# Changes to a minibinder against a Sphingobacterium thioredoxin

The target was a thiol-disulfide isomerase/thioredoxin from Sphingobacterium.

Target sequence: MKTFTLIIITFLLIPTKRVSAQAPTQIPYFSLQEVFTGKSFKTSDLPKEGLIIFNYYDTGCSHCQKMGAGIAEQIQSFKNIKFYFVAMNDVEYVEGFINMFAKKLRPHPNVSFILDKNGQFISLFKPTQTPSLYIYDAKTHKLLKHLDGVDDVKVLQVALQQLIK

Starting minibinder: PPPPRFETPEEQEEYERRLLRELDRMLRQLEEIRPFVSGPTPEEVEGLIILANIYRENPQQATALPQLRRVVKRVLREGEEERRRRRR

Modelled complex:
Amino acid sequence: MKTFTLIIITFLLIPTKRVSAQAPTQIPYFSLQEVFTGKSFKTSDLPKEGLIIFNYYDTGCSHCQKMGAGIAEQIQSFKNIKFYFVAMNDVEYVEGFINMFAKKLRPHPNVSFILDKNGQFISLFKPTQTPSLYIYDAKTHKLLKHLDGVDDVKVLQVALQQLIK
Amino acid sequence: PPPPRFETPEEQEEYERRLLRELDRMLRQLEEIRPFVSGPTPEEVEGLIILANIYRENPQQATALPQLRRVVKRVLREGEEERRRRRR
């Protein structure tokens, strides 16, 4: 009498610990602070017309420095667009970044610098690279384009031309 | 503050190896306490994991590292307190 030993081979699926790469299709609720003033900055404070661009960056990131410099050089050409530069870096780092790479961005009425003190922006927008640019319609809050890891302002300009048409 | 300056390439490589080990430890600790972190706000642990991974890929450019360390320390403390509570 042959005993059949049933060997159950369980394939252990190693979970892929992937951070979601999907940008939110609608601007989520957030509660952050302006880096220079400490003033509350919430989703309800966003402009109601034109385009909103969130630029998630790090002041020491060379690609971020290149994109910041490119935006600064071209800032007068961006019509009806509000830029929010968002980082975990404190005020002295952000001042250094502006002074070295992007002086034209402070002061500028269409540019604000936002502190992501506790990583709320990161958890909501889920960037995988820096800089990460999120282009939204200010009226509908719908995501129009996500440029993740793009450091060339020309690429941003082309994307905007296609959206504004 | 700016990243540390090093006199030799060997010193730079050692700093980066130490930083990468720190980031890997943070990631393991964050994953271990993830089930125990609670609150009324969005999941801070997910955001910290994302940032730690960004810095792991670009350790030379991690200038918000002091801020990351501060928030990770707080979150790990809160998660460990909850873990201890559930074992009792």

All structures and binding outcomes reported here were computed, and none came from an assay.

## L51E and Q61Y

Binder L51 lay against target I122, while Q61 touched target G60 and C61 and hydrogen-bonded to S62. Predicted affinity was far lower for this mutant, which had no reliable pose. A charge beside hydrophobic I122 or a bulky ring at 61 may have been responsible.

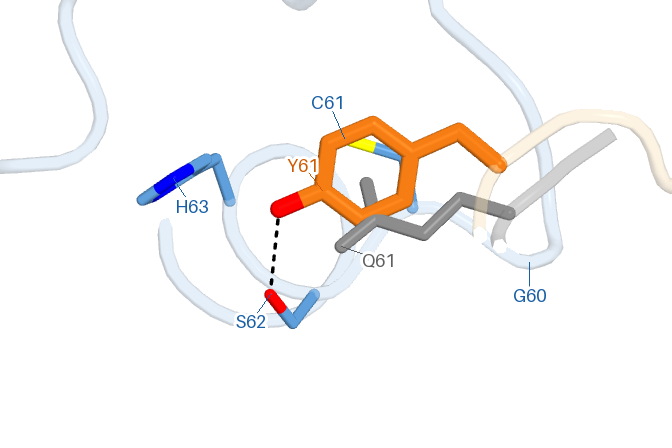
Q61Y near target G60, C61, S62 and H63, with the old side chain gray, the new one orange and target residues blue. Only one of the repeated predictions is pictured each time, with dashes for its possible hydrogen bonds; the text follows the consensus of the predictions, so the two can differ.

## E44Q, I54E, Y55S and Q67N

Binder E44 grazed target N118, I54 rested on T128 and T130, and Y55 and Q67 hydrogen-bonded to D58 and D90, respectively. The changes were predicted to weaken binding greatly. No pose was dependable, but the shorter S55 and N67 may have fallen short of the aspartates.

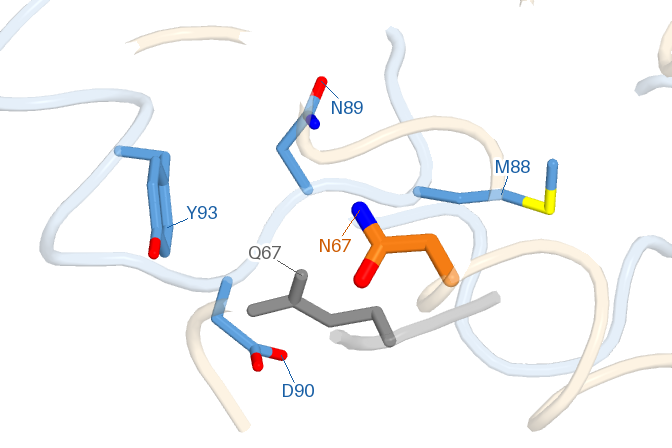
Q67N near target M88, N89, D90 and Y93.

## E43Q, E44K, I54N and Q67N

Binder E43 and E44 skimmed target S123 and N118, I54 met T128 and T130, and Q67 bonded to D90. Predicted affinity was lower, and the placement was uncertain. Making position 54 polar and shortening 67 were again plausible costs, though neither was isolated.

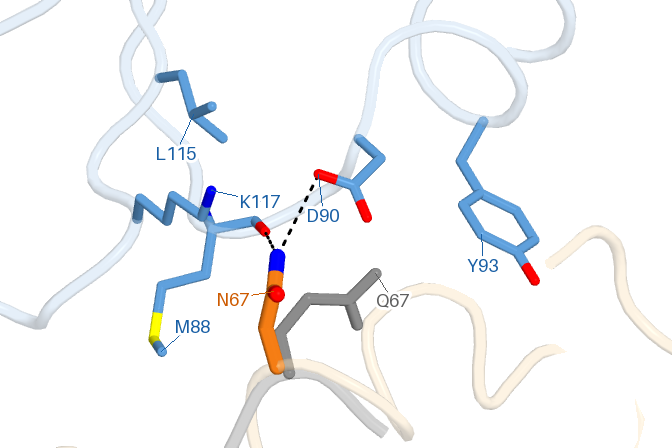
Q67N near target M88, D90, Y93, L115 and K117.

## G47M

Binder G47, in the second helix, made faint contact with target G119, I122 and S123. This single change was predicted to weaken binding sharply. No trustworthy pose emerged, probably because the helix passed too close to the target to accommodate methionine.

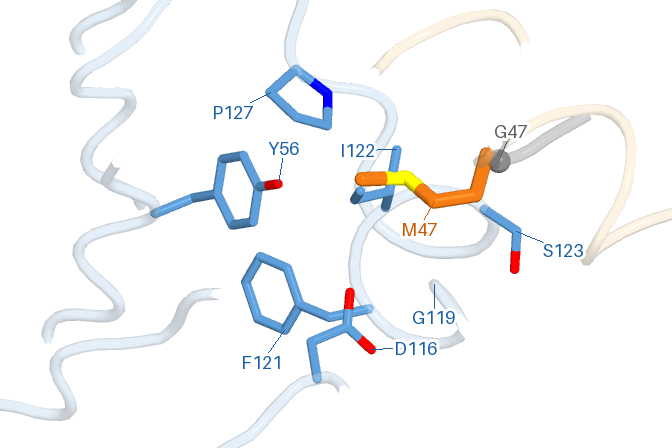
G47M laid onto the earlier design's pose, near target Y56, G119, I122 and S123.

## P1I, E46V, Q67F and V71L

Binder P1 touched target Y93 and bonded to it through the backbone, E46 grazed S20 and K126, Q67 bonded to D90, and V71 touched N118. The mutant had lower predicted affinity. In a shifted pose, F67 covered target M88, N89 and D90, but the hydrogen bonds from binder positions 1 and 67 disappeared, as did that from T63 to target D58. The added hydrophobic contact apparently did not compensate.

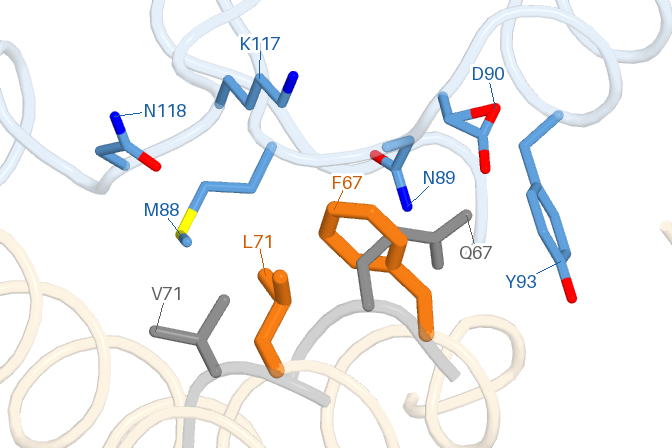
Q67F and V71L near target M88, N89, D90 and N118.

## E44D and R70A

Binder E44 and R70 only brushed target N118 and K117, respectively. Predicted affinity was essentially unchanged, and the starting sequence remained the working design. D44 touched target S123, A70 had no lasting contact, and binder Q67 lost its bond to D90, suggesting that this bond was dispensable.

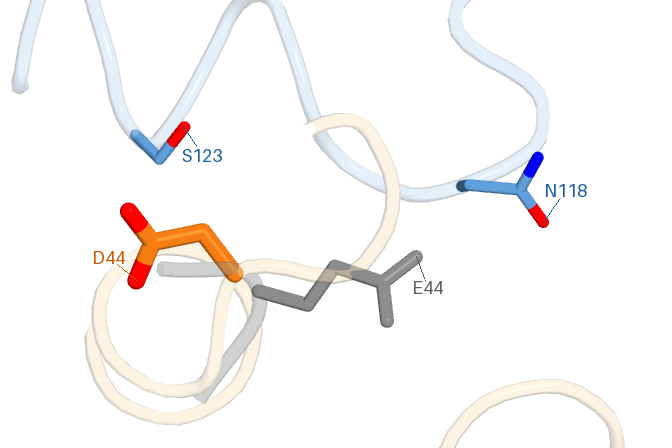
E44D near target N118 and S123.

## E44W, G47A, I50M and A64L

Binder E44 and G47 lightly touched target N118 and G119/I122/S123, respectively. I50 sat against target V19, I122 and K126, and A64 against M88 and N89. Together the changes gave much lower predicted affinity and no reliable pose. Enlarging closely fitted residues such as G47 and A64 may have crowded the interface.

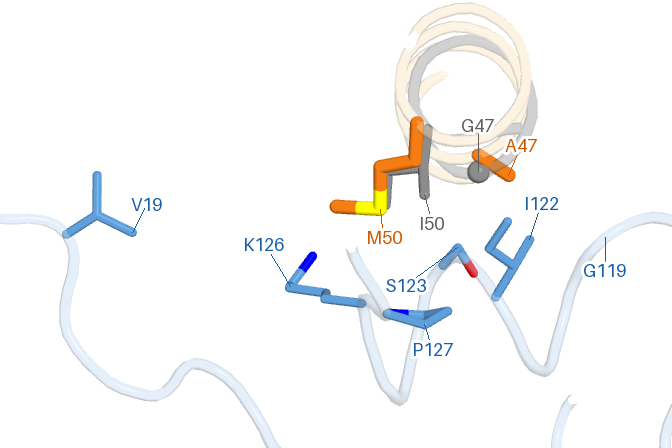
I50M and G47A near target V19, G119, I122 and K126.

## E46L

Binder E46 made marginal contact with target S20 and K126. Leucine was predicted to weaken binding, and the pose was unresolved. The glutamate may have offered a favorable charge near the lysine.

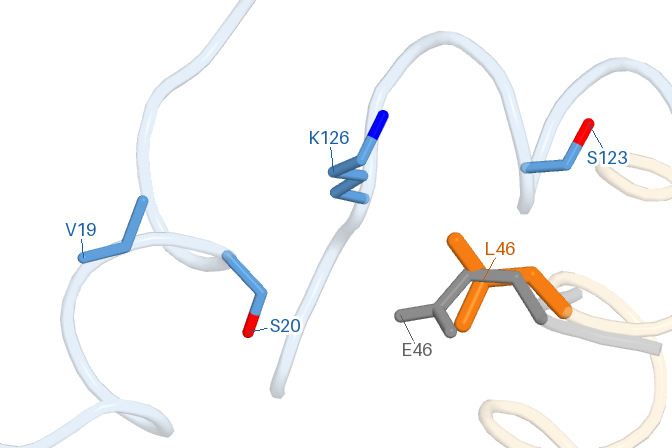
E46L near target V19, S20, S123 and K126.

## L48F and I50F

Binder L48 had no consistent target contact, whereas I50 met target V19, I122 and K126. Predicted affinity fell steeply, with no convincing placement. The rings may have overfilled the site at 50 or disturbed the binder's own packing at 48.

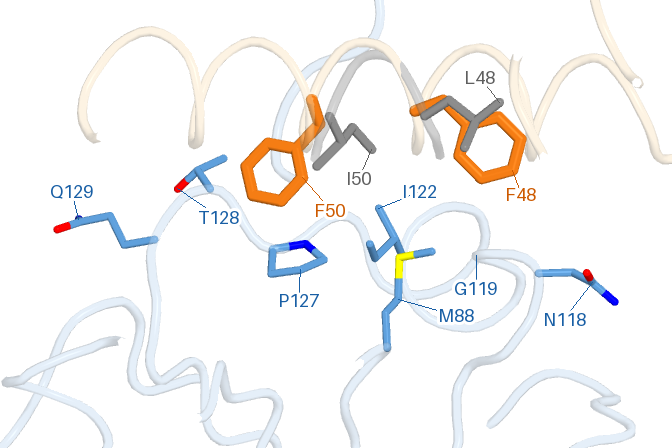
I50F and L48F near target M88, I122, P127 and T128.

## T63S

Binder T63, in a loop, hydrogen-bonded to target D58, T59, N89 and the G60 backbone, and lay against G60 and Y93. The change was predicted to strengthen binding, and this mutant became the working design. S63 kept those hydrogen bonds and added one from its backbone to D58. Dropping the methyl group probably let the loop settle better while preserving the hydroxyl.

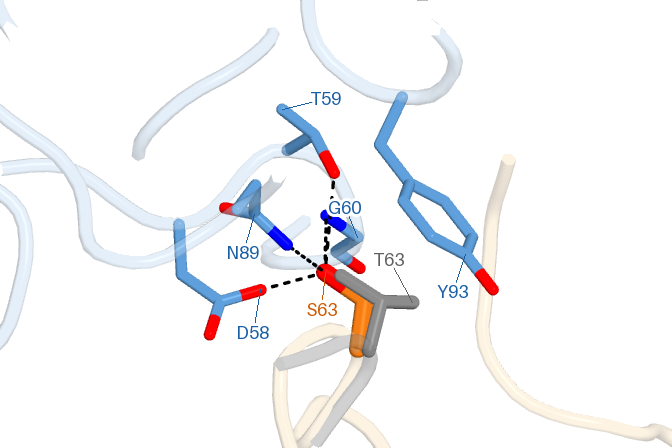
T63S near target D58, T59, G60, N89 and Y93.

## Q61L and A62R

Binder Q61 touched target C61 and hydrogen-bonded to S62, while A62 grazed D58. Predicted affinity was far below that of the working design, and no pose was secure. Leucine could not offer a side-chain hydrogen bond, and arginine may have been too large beside S63.

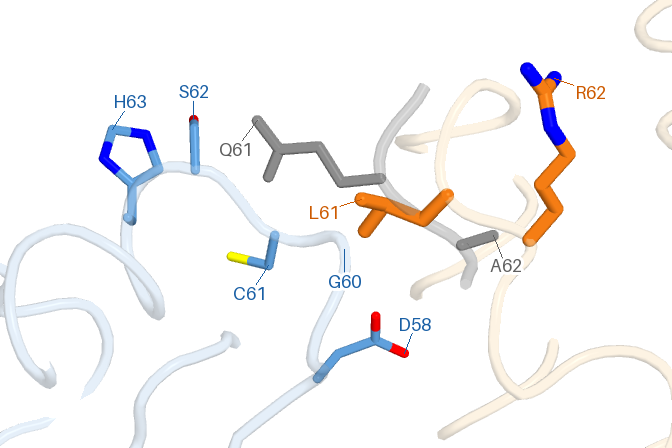
Q61L and A62R near target D58, G60, C61 and S62.

## P3R and P42L

In the working design, binder P3 skimmed target G60, and P42, in the second helix, had no persistent contact. Predicted affinity was much higher, so both changes were carried forward. Neither new residue held a target contact. Elsewhere, binder I50 traded target I122 for T128, I54 traded P127 for Q129, and S63 reached Y93. The contacts did not explain the gain, although removing a proline may have steadied the helix.

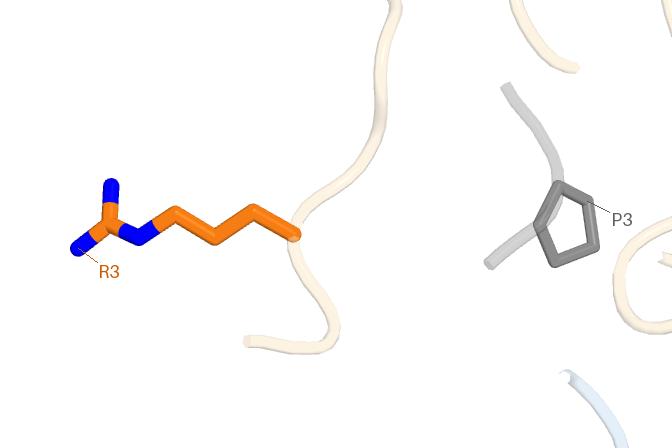
P3R with the old binder laid onto the new pose and no target residue close enough to draw.

## Q61P and S63E

Binder Q61 engaged target G60, C61 and S62, and S63 hydrogen-bonded to D58, T59, G60 and N89. The pair was predicted to weaken binding severely. P61 only grazed G60, and E63 kept the bonds to T59 and G60 but lost D58 and N89. Repulsion between the glutamate and D58 was a likely contributor.

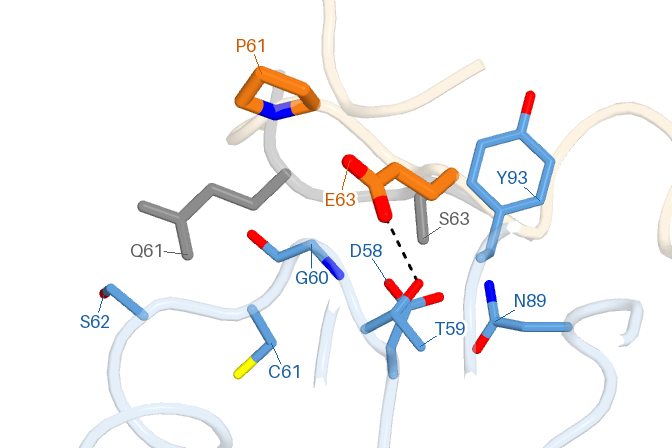
S63E and Q61P near target D58, T59, G60, S62 and N89.

## E46L, I54N, S63M and R70T

Binder E46 touched target V19, I54 touched T128 and Q129, S63 held its polar network around D58, and R70 bonded to the K117 backbone. This mutant's predicted affinity was far lower. The binder adopted a different pose, with M63 against target I122, N54 against T128 and T70 against M88. Losing the hydroxyl at 63 may have released the loop's anchor.

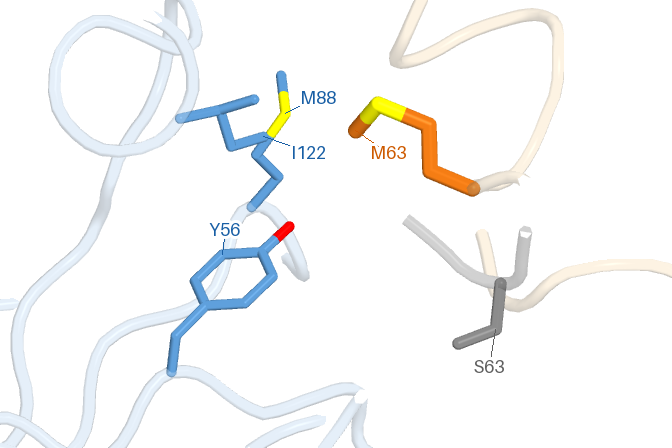
S63M near target Y56, M88 and I122, with the old binder laid onto the new pose.

## P1V, G47F, Q67K and L68Y

Binder P1 had no stable contact, G47 skimmed target I122 and K126, Q67 touched M88 and bonded to D90, and L68 grazed M88. A large drop in predicted affinity followed. F47 contacted target Y56, I122 and P127 through T130, and K67 formed a salt bridge with D90. However, the pose shifted, pulling binder I50 off K126 and T128 and L51 off I122. The ring at 47 probably displaced the helix.

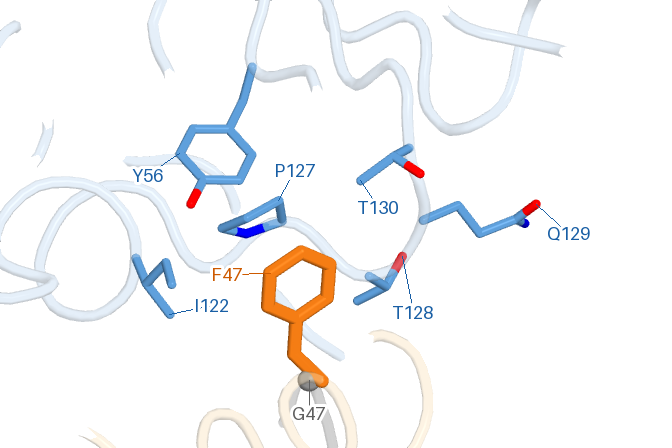
G47F near target Y56, I122, P127 and T128, with the old binder laid onto the new pose.

## E7K, S38E, L51Q and Q61S

Binder loop residues E7 and S38 had no regular target contact, L51 lay against target I122, and Q61 touched G60 and C61 and bonded to S62. These changes were predicted to strengthen binding and were all kept. Q51 retained I122 and gained a hydrogen bond to target Y56, S61 touched only C61, and K7 and E38 stayed clear of the target. The new bond may have helped, but no change was tested alone.

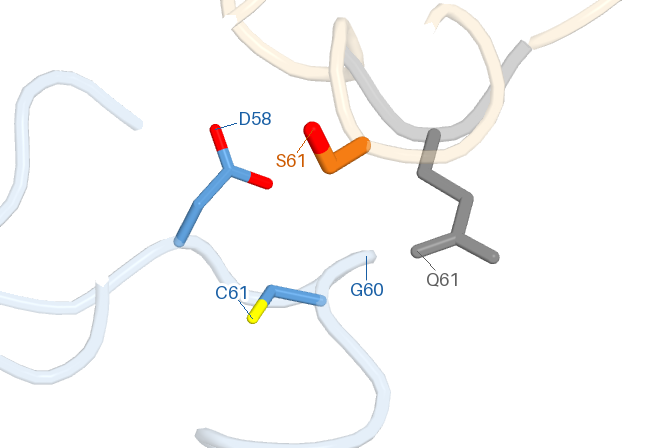
Q61S near target D58, G60 and C61, with the old binder laid onto the new pose.

## What the predictions favor

The best design combined P3R, E7K, S38E, P42L, L51Q, Q61S and T63S. Its interface was modelled with confidence, and its predicted affinity was much higher than at the start.

Final sequence: PPRPRFKTPEEQEEYERRLLRELDRMLRQLEEIRPFVEGPTLEEVEGLIIQANIYRENPQSASALPQLRRVVKRVLREGEEERRRRRR

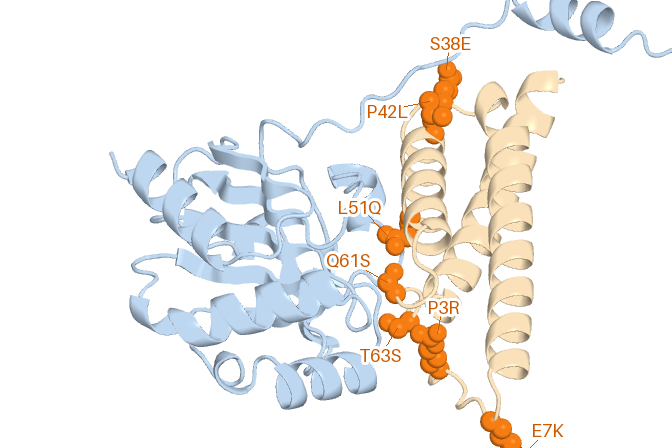
The final complex, with the target pale blue, the binder pale orange and side chains that differ from the start as orange spheres.

The predictions favored a small hydroxyl at binder position 63, bonding to target D58, T59 and N89. Beside it, binder Y55 also bonded to D58, and compact S61 and A64 fitted against target C61 and M88/N89, respectively.

Along the second helix, they favored glycine at 47, isoleucines at 50 and 54 against target K126, T128 and Q129, and a neutral amide at 51 that reached Y56 while covering I122. Glutamates suited 43, which paired with target K126, and 46, which touched V19. In the third helix, Q67 and V71 rested on target M88, while R70 and R74 bonded to the backbone of K117 and N118.

The clearest things to avoid were bulk at binder position 47 and leucine at 46. Long side chains at 63, polar residues at 54 and a negative charge at 51 also accompanied lower predicted affinity, though only in combination with other changes.